# How a nanobody meets a deazaflavin-dependent oxidoreductase: a study in replacements

The surface covered by the binder was a patch of helix with loops beside it. It offered greasy and aromatic side chains for packing, an exposed stretch of backbone for hydrogen bonds, and several arginines that gave it positive charge. It belongs to a nitroreductase family deazaflavin-dependent oxidoreductase from Streptomyces, and the sequence shown may be one domain of that protein. The binder was a nanobody, a single antibody domain that reaches its target mainly through three loops, CDR1, CDR2 and CDR3.

Structures and binding effects alike were computed by a model, not measured in a laboratory.

Target sequence: MPGRQAAPVGVHRQLPAPYPLLTSTGARSGLPRRTPLACVPEEGGGRLLIGSDFGRPDHPAWTRNLLAHPDATINRQVRDIPVTARLLTGAERATAWQTALAFWPPYAVYQSRVEREIRLFRLTRREPEAREP

Starting nanobody: QVQLQESGGGLVQAGDSLRLSCAASGRSISEYTMGWFRQAPGKEREFVAASGKKTLYADSVKGRFTISRNNAKNTVYLQMNSLKPEDTAVYYCVALGDDDYDSGGYGEFRFYWGQGTQVTVSS

A model of the two together, with the target as the first chain:
Amino acid sequence: MPGRQAAPVGVHRQLPAPYPLLTSTGARSGLPRRTPLACVPEEGGGRLLIGSDFGRPDHPAWTRNLLAHPDATINRQVRDIPVTARLLTGAERATAWQTALAFWPPYAVYQSRVEREIRLFRLTRREPEAREP
Amino acid sequence: QVQLQESGGGLVQAGDSLRLSCAASGRSISEYTMGWFRQAPGKEREFVAASGKKTLYADSVKGRFTISRNNAKNTVYLQMNSLKPEDTAVYYCVALGDDDYDSGGYGEFRFYWGQGTQVTVSS
Repeated sequence: MPGRQAAPVGVHRQLPAPYPLLTSTGARSGLPRRTPLACVPEEGGGRLLIGSDFGRPDHPAWTRNLLAHPDATINRQVRDIPVTARLLTGAERATAWQTALAFWPPYAVYQSRVEREIRLFRLTRREPEAREP
Repeated sequence: QVQLQESGGGLVQAGDSLRLSCAASGRSISEYTMGWFRQAPGKEREFVAASGKKTLYADSVKGRFTISRNNAKNTVYLQMNSLKPEDTAVYYCVALGDDDYDSGGYGEFRFYWGQGTQVTVSS
């Protein structure tokens, strides 16, 4: 019985609610954009976002949004958590990619499908801005 | 809907070679990114190899395993050389296509899995 072949958390078609919801700032518009997606956990409490977009050929728009506007919000059911997203490159990305593959091995098939290098972002929690308008 | 059937598994000795086949029906494999995964007893399924716009291998099999395909026979292969006891697993063929890309608003690529073939490597 192939029982555990179902896609993990983060596959859009089969997302159970509530899924983590990224609110990014539109790269051109400046307007908030909401994208349901999984966060891959890291050792030490960090979180990764994986720009696989199911192996579609173009980078997902939210990755361009985060490159232009790294401050964002992640909602994990109860409240919005302010974060800063940093694109990972080089050896740091290579290590994070192995973490993502251990979490959900089919990311490698998405990477094999596309010419683009799937973007990986590391999220760092920001302190809440109590006085910000 | 593509359907996949693996074959070629068996019991071999460490150091031997083995070639797995994955025969596809229903659709041409030329429309898919094809791959191989494996699951050892008591472990989660892990990535082995994929053949799409880029060919990728898990670090543990690089240099020993080769994925290939014959589109005319609609078949994907995994050539496994220098087999080790750690390669013991059920091997699954997978296809990733774009069958219902526009349905449901946010289109989905689907994974289609074979039923698996057992490879046992004894020392």

Residues are numbered sequentially along each chain, not by an antibody scheme.

In the starting model, the nanobody's Phe37, Leu96 and Phe111 packed around the target's Pro106, Val109 and Tyr110. Its CDR2 residues Gly52, Lys53 and Lys54 hydrogen-bonded with target Ser112, while CDR3 also reached the loop holding target Phe54 and Arg56. This design was the first reference. Each mutant below carried one replacement in the reference of the moment.

## Gly52Asn

Gly52 sits in CDR2, where its backbone hydrogen-bonded to target Ser112. The replacement added a small polar side chain. It seems that Gly52Asn, when placed in the reference, was strongly unfavorable to predicted binding, so the reference stayed. The model offered no trustworthy placement for Asn52, so its contacts cannot explain the result. One inference is that the site had little room for a side chain.

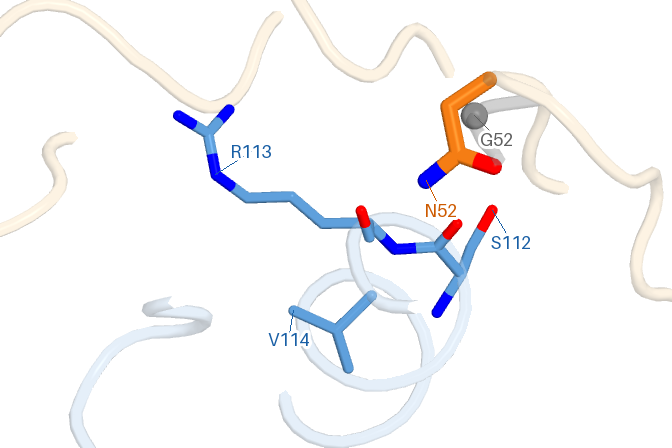
Close-up of Gly52Asn laid onto the earlier design's pose, with the old side chain gray, the new one orange and target residues Ser112, Arg113 and Val114 blue. In every panel, a dashed line is a polar contact in that particular model; the description keeps to bonds found in a majority of the models.

## Gly52Tyr

The same glycine, with the same backbone bond to target Ser112, was next exchanged for a large aromatic residue. Carrying Gly52Tyr, the modelled complex appeared far less stable than the reference, which was kept. Again no reliable placement emerged. Tyrosine is much bulkier than glycine, which is consistent with crowding but does not prove it.

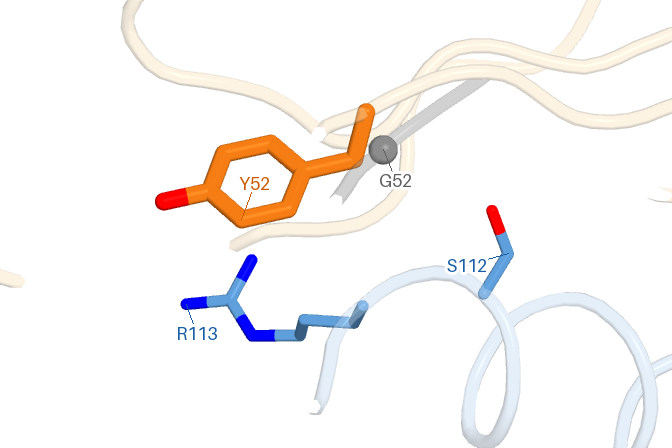
Close-up of Gly52Tyr laid onto the earlier design's pose, near target residues Ser112 and Arg113.

## Gly52Leu

A third mutant put a greasy, non-aromatic side chain at the position whose backbone met target Ser112. Predicted binding with Gly52Leu worsened greatly, and the reference did not change. Leu52 could not be placed with confidence either. Polar, aromatic and aliphatic side chains had now all fared badly here; what they share is being larger than glycine's lone hydrogen.

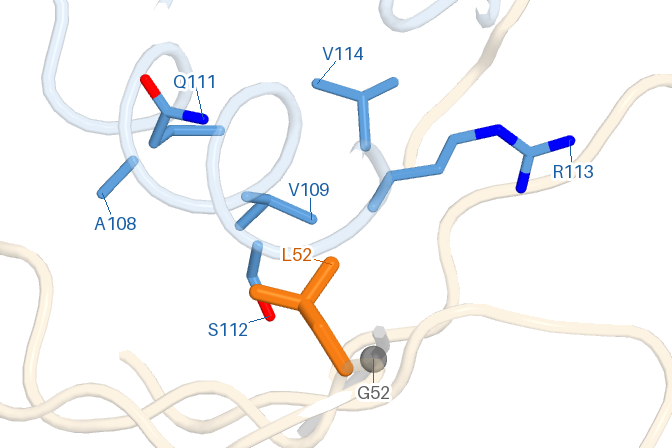
Close-up of Gly52Leu laid onto the earlier design's pose, near target residues including Val109, Ser112 and Arg113.

## Asp59Tyr

Asp59, toward the end of CDR2, made only glancing contact with target Gln98 on the helix. The replacement exchanged a small negative side chain for a large aromatic one. The sequence containing Asp59Tyr was predicted to bind the target with about the same tightness, and it was not carried forward. Tyr59 did pack against Gln98, but this extra contact at the edge apparently added little.

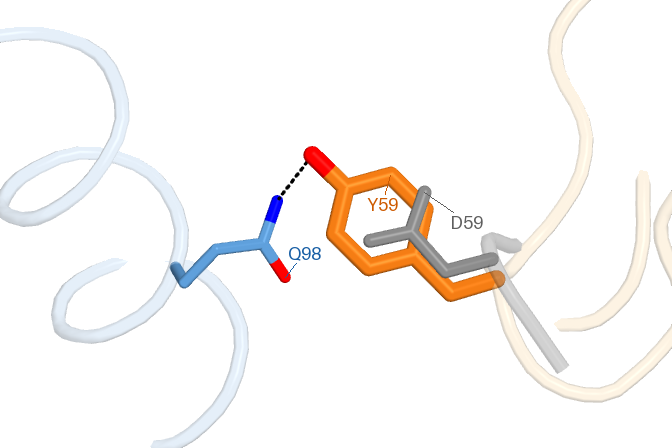
Close-up of Asp59Tyr beside target residue Gln98.

## Thr33Ala

Thr33 in CDR1 packed on target Val109 and Arg113, both on the helix. Alanine keeps a small side chain but loses the hydroxyl group and some bulk. For Thr33Ala, predicted binding deteriorated sharply versus the reference, which remained in place. The model gave no dependable pose for Ala33, so the cause is uncertain; the smaller side chain may have filled the space less well.

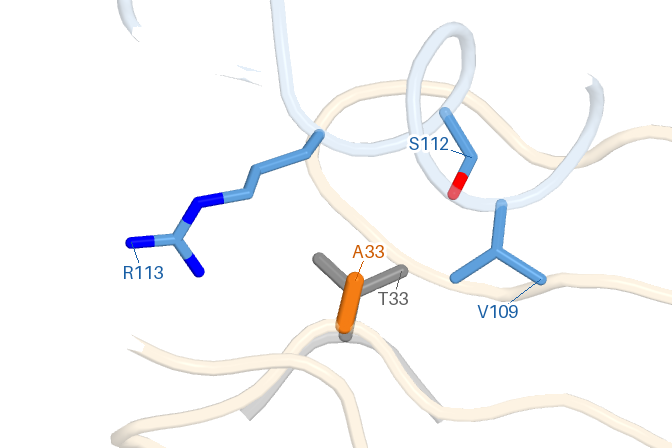
Close-up of Thr33Ala near target residues Val109, Ser112 and Arg113.

## Asp100Tyr

Asp100 lies in CDR3 and had no steady contact with the target. The replacement swapped its negative charge for an aromatic ring. The Asp100Tyr variant was predicted to be a stronger binder than the reference, and it became the new reference. The pose shifted, and Tyr100 packed on target Phe54 and Arg56. A likely reason is that a large aromatic side chain could use this loop surface where aspartate had not.

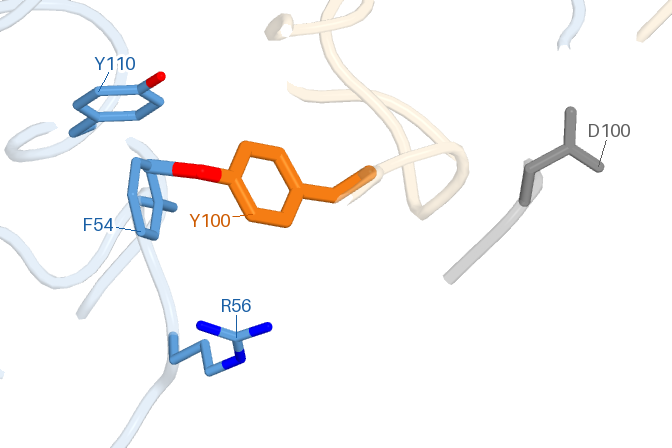
Close-up of Asp100Tyr, with the old binder laid onto the new pose, near target residues Phe54, Arg56 and Tyr110.

## Phe109Pro

Phe109, also in CDR3, packed on target Phe54, Trp104 and Tyr110 in the new reference. Proline is smaller and not aromatic. It seems that Phe109Pro, when placed in the reference, was favorable to predicted binding, and this mutant became the reference in turn. The pose shifted again, and Pro109 kept only the packing on Phe54. Fewer contacts at this position do not explain a gain, so its source remains open.

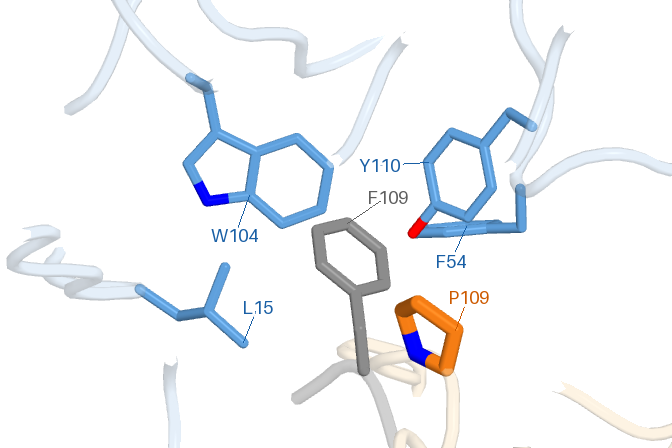
Close-up of Phe109Pro near target residues Leu15, Phe54, Trp104 and Tyr110.

## Tyr101Phe

Tyr101 in CDR3 had packed on target Arg56 in the starting design, but in the current reference it held no steady target contact. The replacement removed only its hydroxyl group. Carrying Tyr101Phe, the modelled complex appeared about as stable as the reference, which stayed unchanged. Phe101 packed on target Arg13, yet that new contact brought no clear predicted benefit.

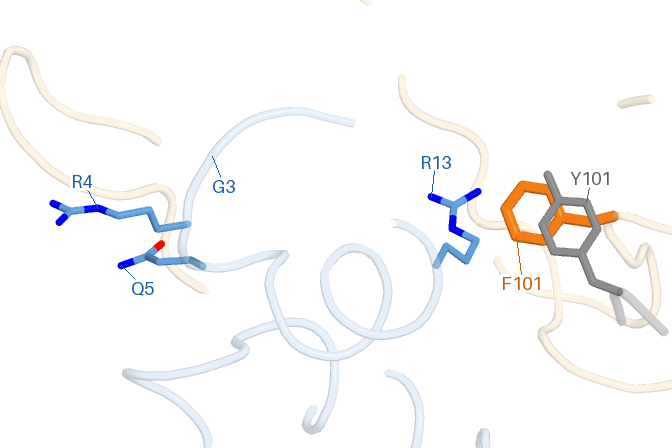
Close-up of Tyr101Phe near target residues Gly3, Arg4, Gln5 and Arg13.

## Arg110Tyr

Arg110, further along CDR3, had no steady target contact in the reference. Tyrosine removed its positive charge and supplied an aromatic ring. Predicted binding with Arg110Tyr worsened greatly, so the mutant was set aside. The pose shifted, but Tyr110 of the binder gained no steady contact either. The contacts therefore leave this large loss unexplained.

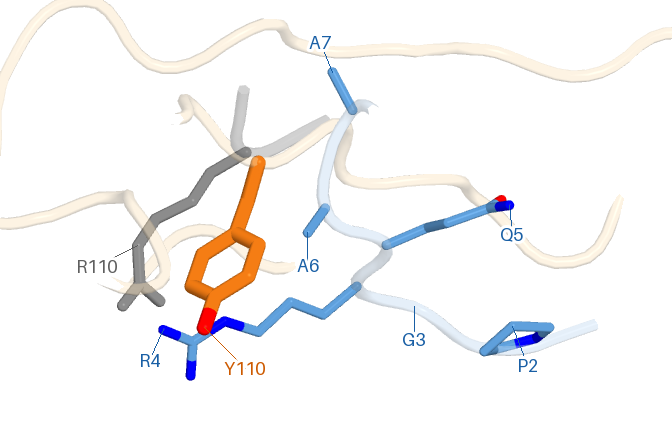
Close-up of Arg110Tyr near target residues including Arg4, Gln5 and Ala6.

## Phe111Ile

Phe111 in CDR3 packed on target Trp104, Pro106, Val109 and Tyr110, a broad greasy and aromatic patch. Isoleucine is also greasy, but smaller and without a ring. The sequence containing Phe111Ile was predicted to bind the target more loosely, and the reference was retained. The pose shifted and Ile111 kept only Pro106, although the binder's Tyr100 now packed on target Arg56. The likely reason is that isoleucine could not cover the area that phenylalanine had.

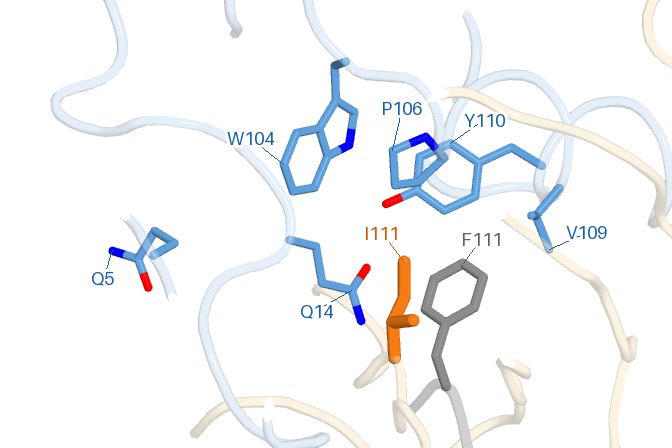
Close-up of Phe111Ile near target residues including Trp104, Pro106, Val109 and Tyr110.

## Glu108Val

Glu108 in CDR3 came only lightly against target Arg13 and Phe54. Valine exchanged its negative charge for a small greasy side chain. For Glu108Val, predicted binding held about steady versus the reference, which was not replaced. After a shift in pose, Val108 packed on Phe54. That greasy contact may have been offset by losing a negative charge near Arg13.

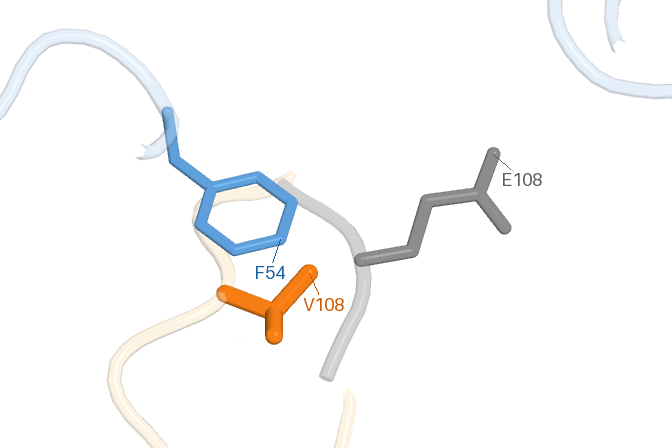
Close-up of Glu108Val, with the old binder laid onto the new pose, near target residue Phe54.

## Tyr101Thr

Tyr101, still without a steady target contact in the reference, was this time exchanged for a small polar residue. The Tyr101Thr variant was predicted to be about the same as the reference in binding, and it was not adopted. Thr101 made no steady contact. Elsewhere, the binder's Pro109 packed on target Arg113, while the backbone of Gly97 lost its hydrogen bond to that same arginine. Since phenylalanine had also changed little here, this side chain seems to matter little.

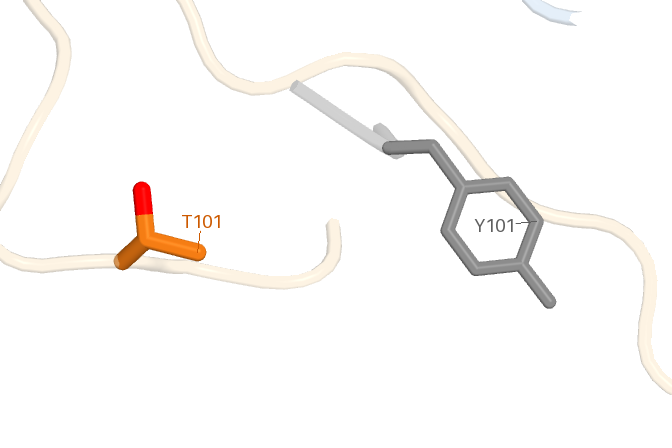
Close-up of Tyr101Thr, with the old binder laid onto the new pose and no target residue close enough to be drawn.

## Thr33Tyr

In the current reference, Thr33 packed on target Val109, Ser112 and Arg113. Tyrosine is far larger and aromatic. It seems that Thr33Tyr, when placed in the reference, was strongly unfavorable to predicted binding, so the reference stood. The binder settled in a different pose, with Tyr33 on target Trp104, Pro106 and Tyr110. New aromatic contacts did not compensate, perhaps because the ring was too large for the original arrangement.

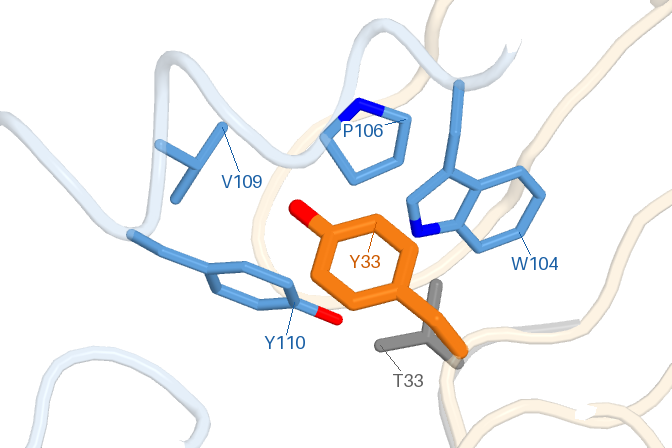
Close-up of Thr33Tyr, with the old binder laid onto the new pose, near target residues Trp104, Pro106, Val109 and Tyr110.

## Lys53Glu

Lys53 in CDR2 shared backbone hydrogen bonds with target Ser112, and it packed on Arg113, Val114 and Glu115. The replacement reversed its charge. Carrying Lys53Glu, the modelled complex appeared far less stable than the reference, which was kept. In a different pose, Glu53 packed on target Val109 and formed a salt bridge with Arg113. One plausible cost is that glutamate carries the same charge as target Glu115, beside which the lysine had sat.

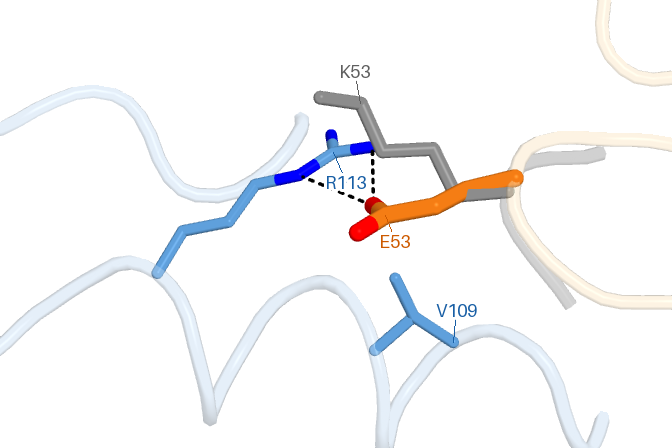
Close-up of Lys53Glu, with the old binder laid onto the new pose, near target residues Val109 and Arg113.

## Leu96Thr

Leu96, at the start of CDR3, packed on target Val109, Tyr110 and Arg113. Threonine is smaller and more polar. Predicted binding with Leu96Thr worsened greatly, and the reference was unchanged. Thr96 hydrogen-bonded to Arg113, but the pose shifted: the binder's Thr33 lost its packing on Val109 and Ser112, and Phe37 lost Pro106. A polar contact probably could not replace the greasy packing.

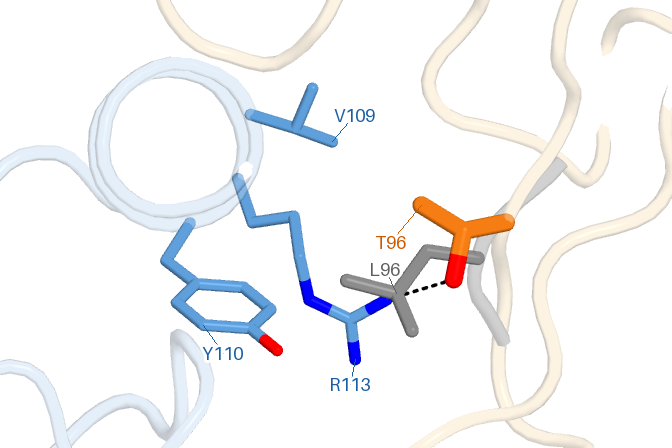
Close-up of Leu96Thr near target residues Val109, Tyr110 and Arg113.

## Thr33Pro

Thr33, packed on target Val109, Ser112 and Arg113, was exchanged once more, now for a compact, nonpolar residue. The sequence containing Thr33Pro was predicted to bind the target more loosely, and the reference was retained. Pro33 kept only Arg113. The pose shifted, and the hydrogen bonds from Gly52 and Lys54 to Ser112, and from Lys54 to Glu115, were lost. Gains elsewhere, including salt bridges from the binder's Asp99 to target Arg56 and Arg113, evidently did not make up for them.

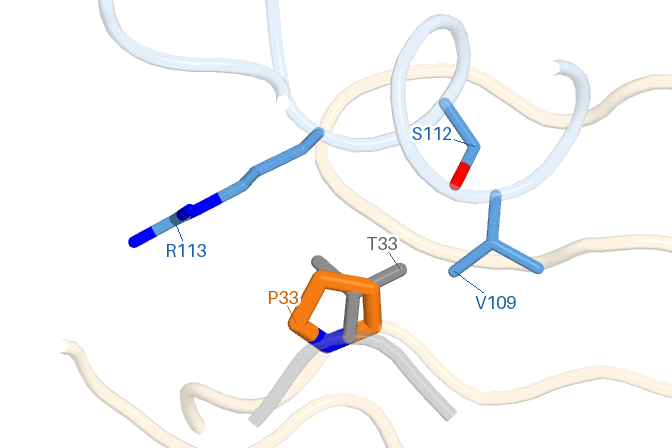
Close-up of Thr33Pro near target residues Val109, Ser112 and Arg113.

## The final design

The best design overall was the starting nanobody with Asp100Tyr + Phe109Pro. It was predicted to bind far better than the start, through an interface modelled with moderate confidence.

Final nanobody: QVQLQESGGGLVQAGDSLRLSCAASGRSISEYTMGWFRQAPGKEREFVAASGKKTLYADSVKGRFTISRNNAKNTVYLQMNSLKPEDTAVYYCVALGDDYYDSGGYGEPRFYWGQGTQVTVSS

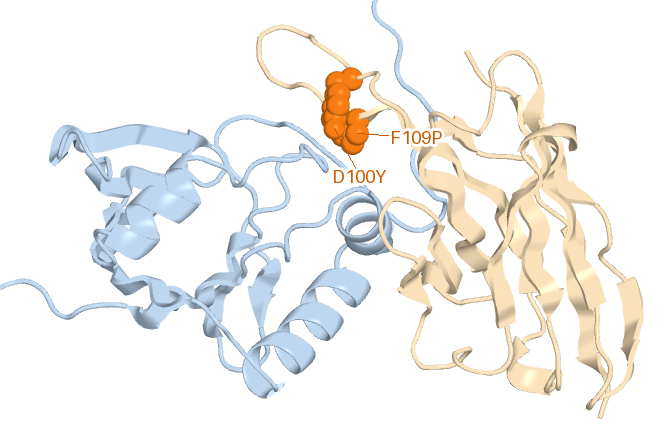
The whole final complex, with the target pale blue, the binder pale orange and the side chains that differ from the start shown as orange spheres.

## What this target wants from a binder

The predictions favored a greasy core on the target's helix. Leucine at binder position 96 and phenylalanine at 111 covered Val109 and Tyr110, and a smaller or more polar side chain there was costly. Phe37 and Phe47 also packed on this helix, but neither was varied.

Beside that core, the predictions favored a compact threonine at position 33: alanine, tyrosine and proline all fared worse. In CDR2, they favored glycine at 52, whose backbone met Ser112, and lysine rather than glutamate at 53. Lys54 bonded to Ser112 and Glu115 and looks worth keeping, though it was never tested.

In CDR3, tyrosine at 100 and proline at 109 were each favored when introduced. The tyrosine's first model suggested packing on Phe54 and Arg56, but that contact was not steady in the final one, and the proline's benefit is unexplained. Arginine at 110 is best left alone, also for reasons the contacts do not show. Positions 59, 101 and 108 tolerated the changes tried, so they seem freer to vary.

The predictions advise against adding any side chain at 52, reversing the charge at 53 or trimming the greasy core. They also caution that a new contact is no guarantee of a gain: several mutants acquired one and were still predicted to bind no better, or much worse.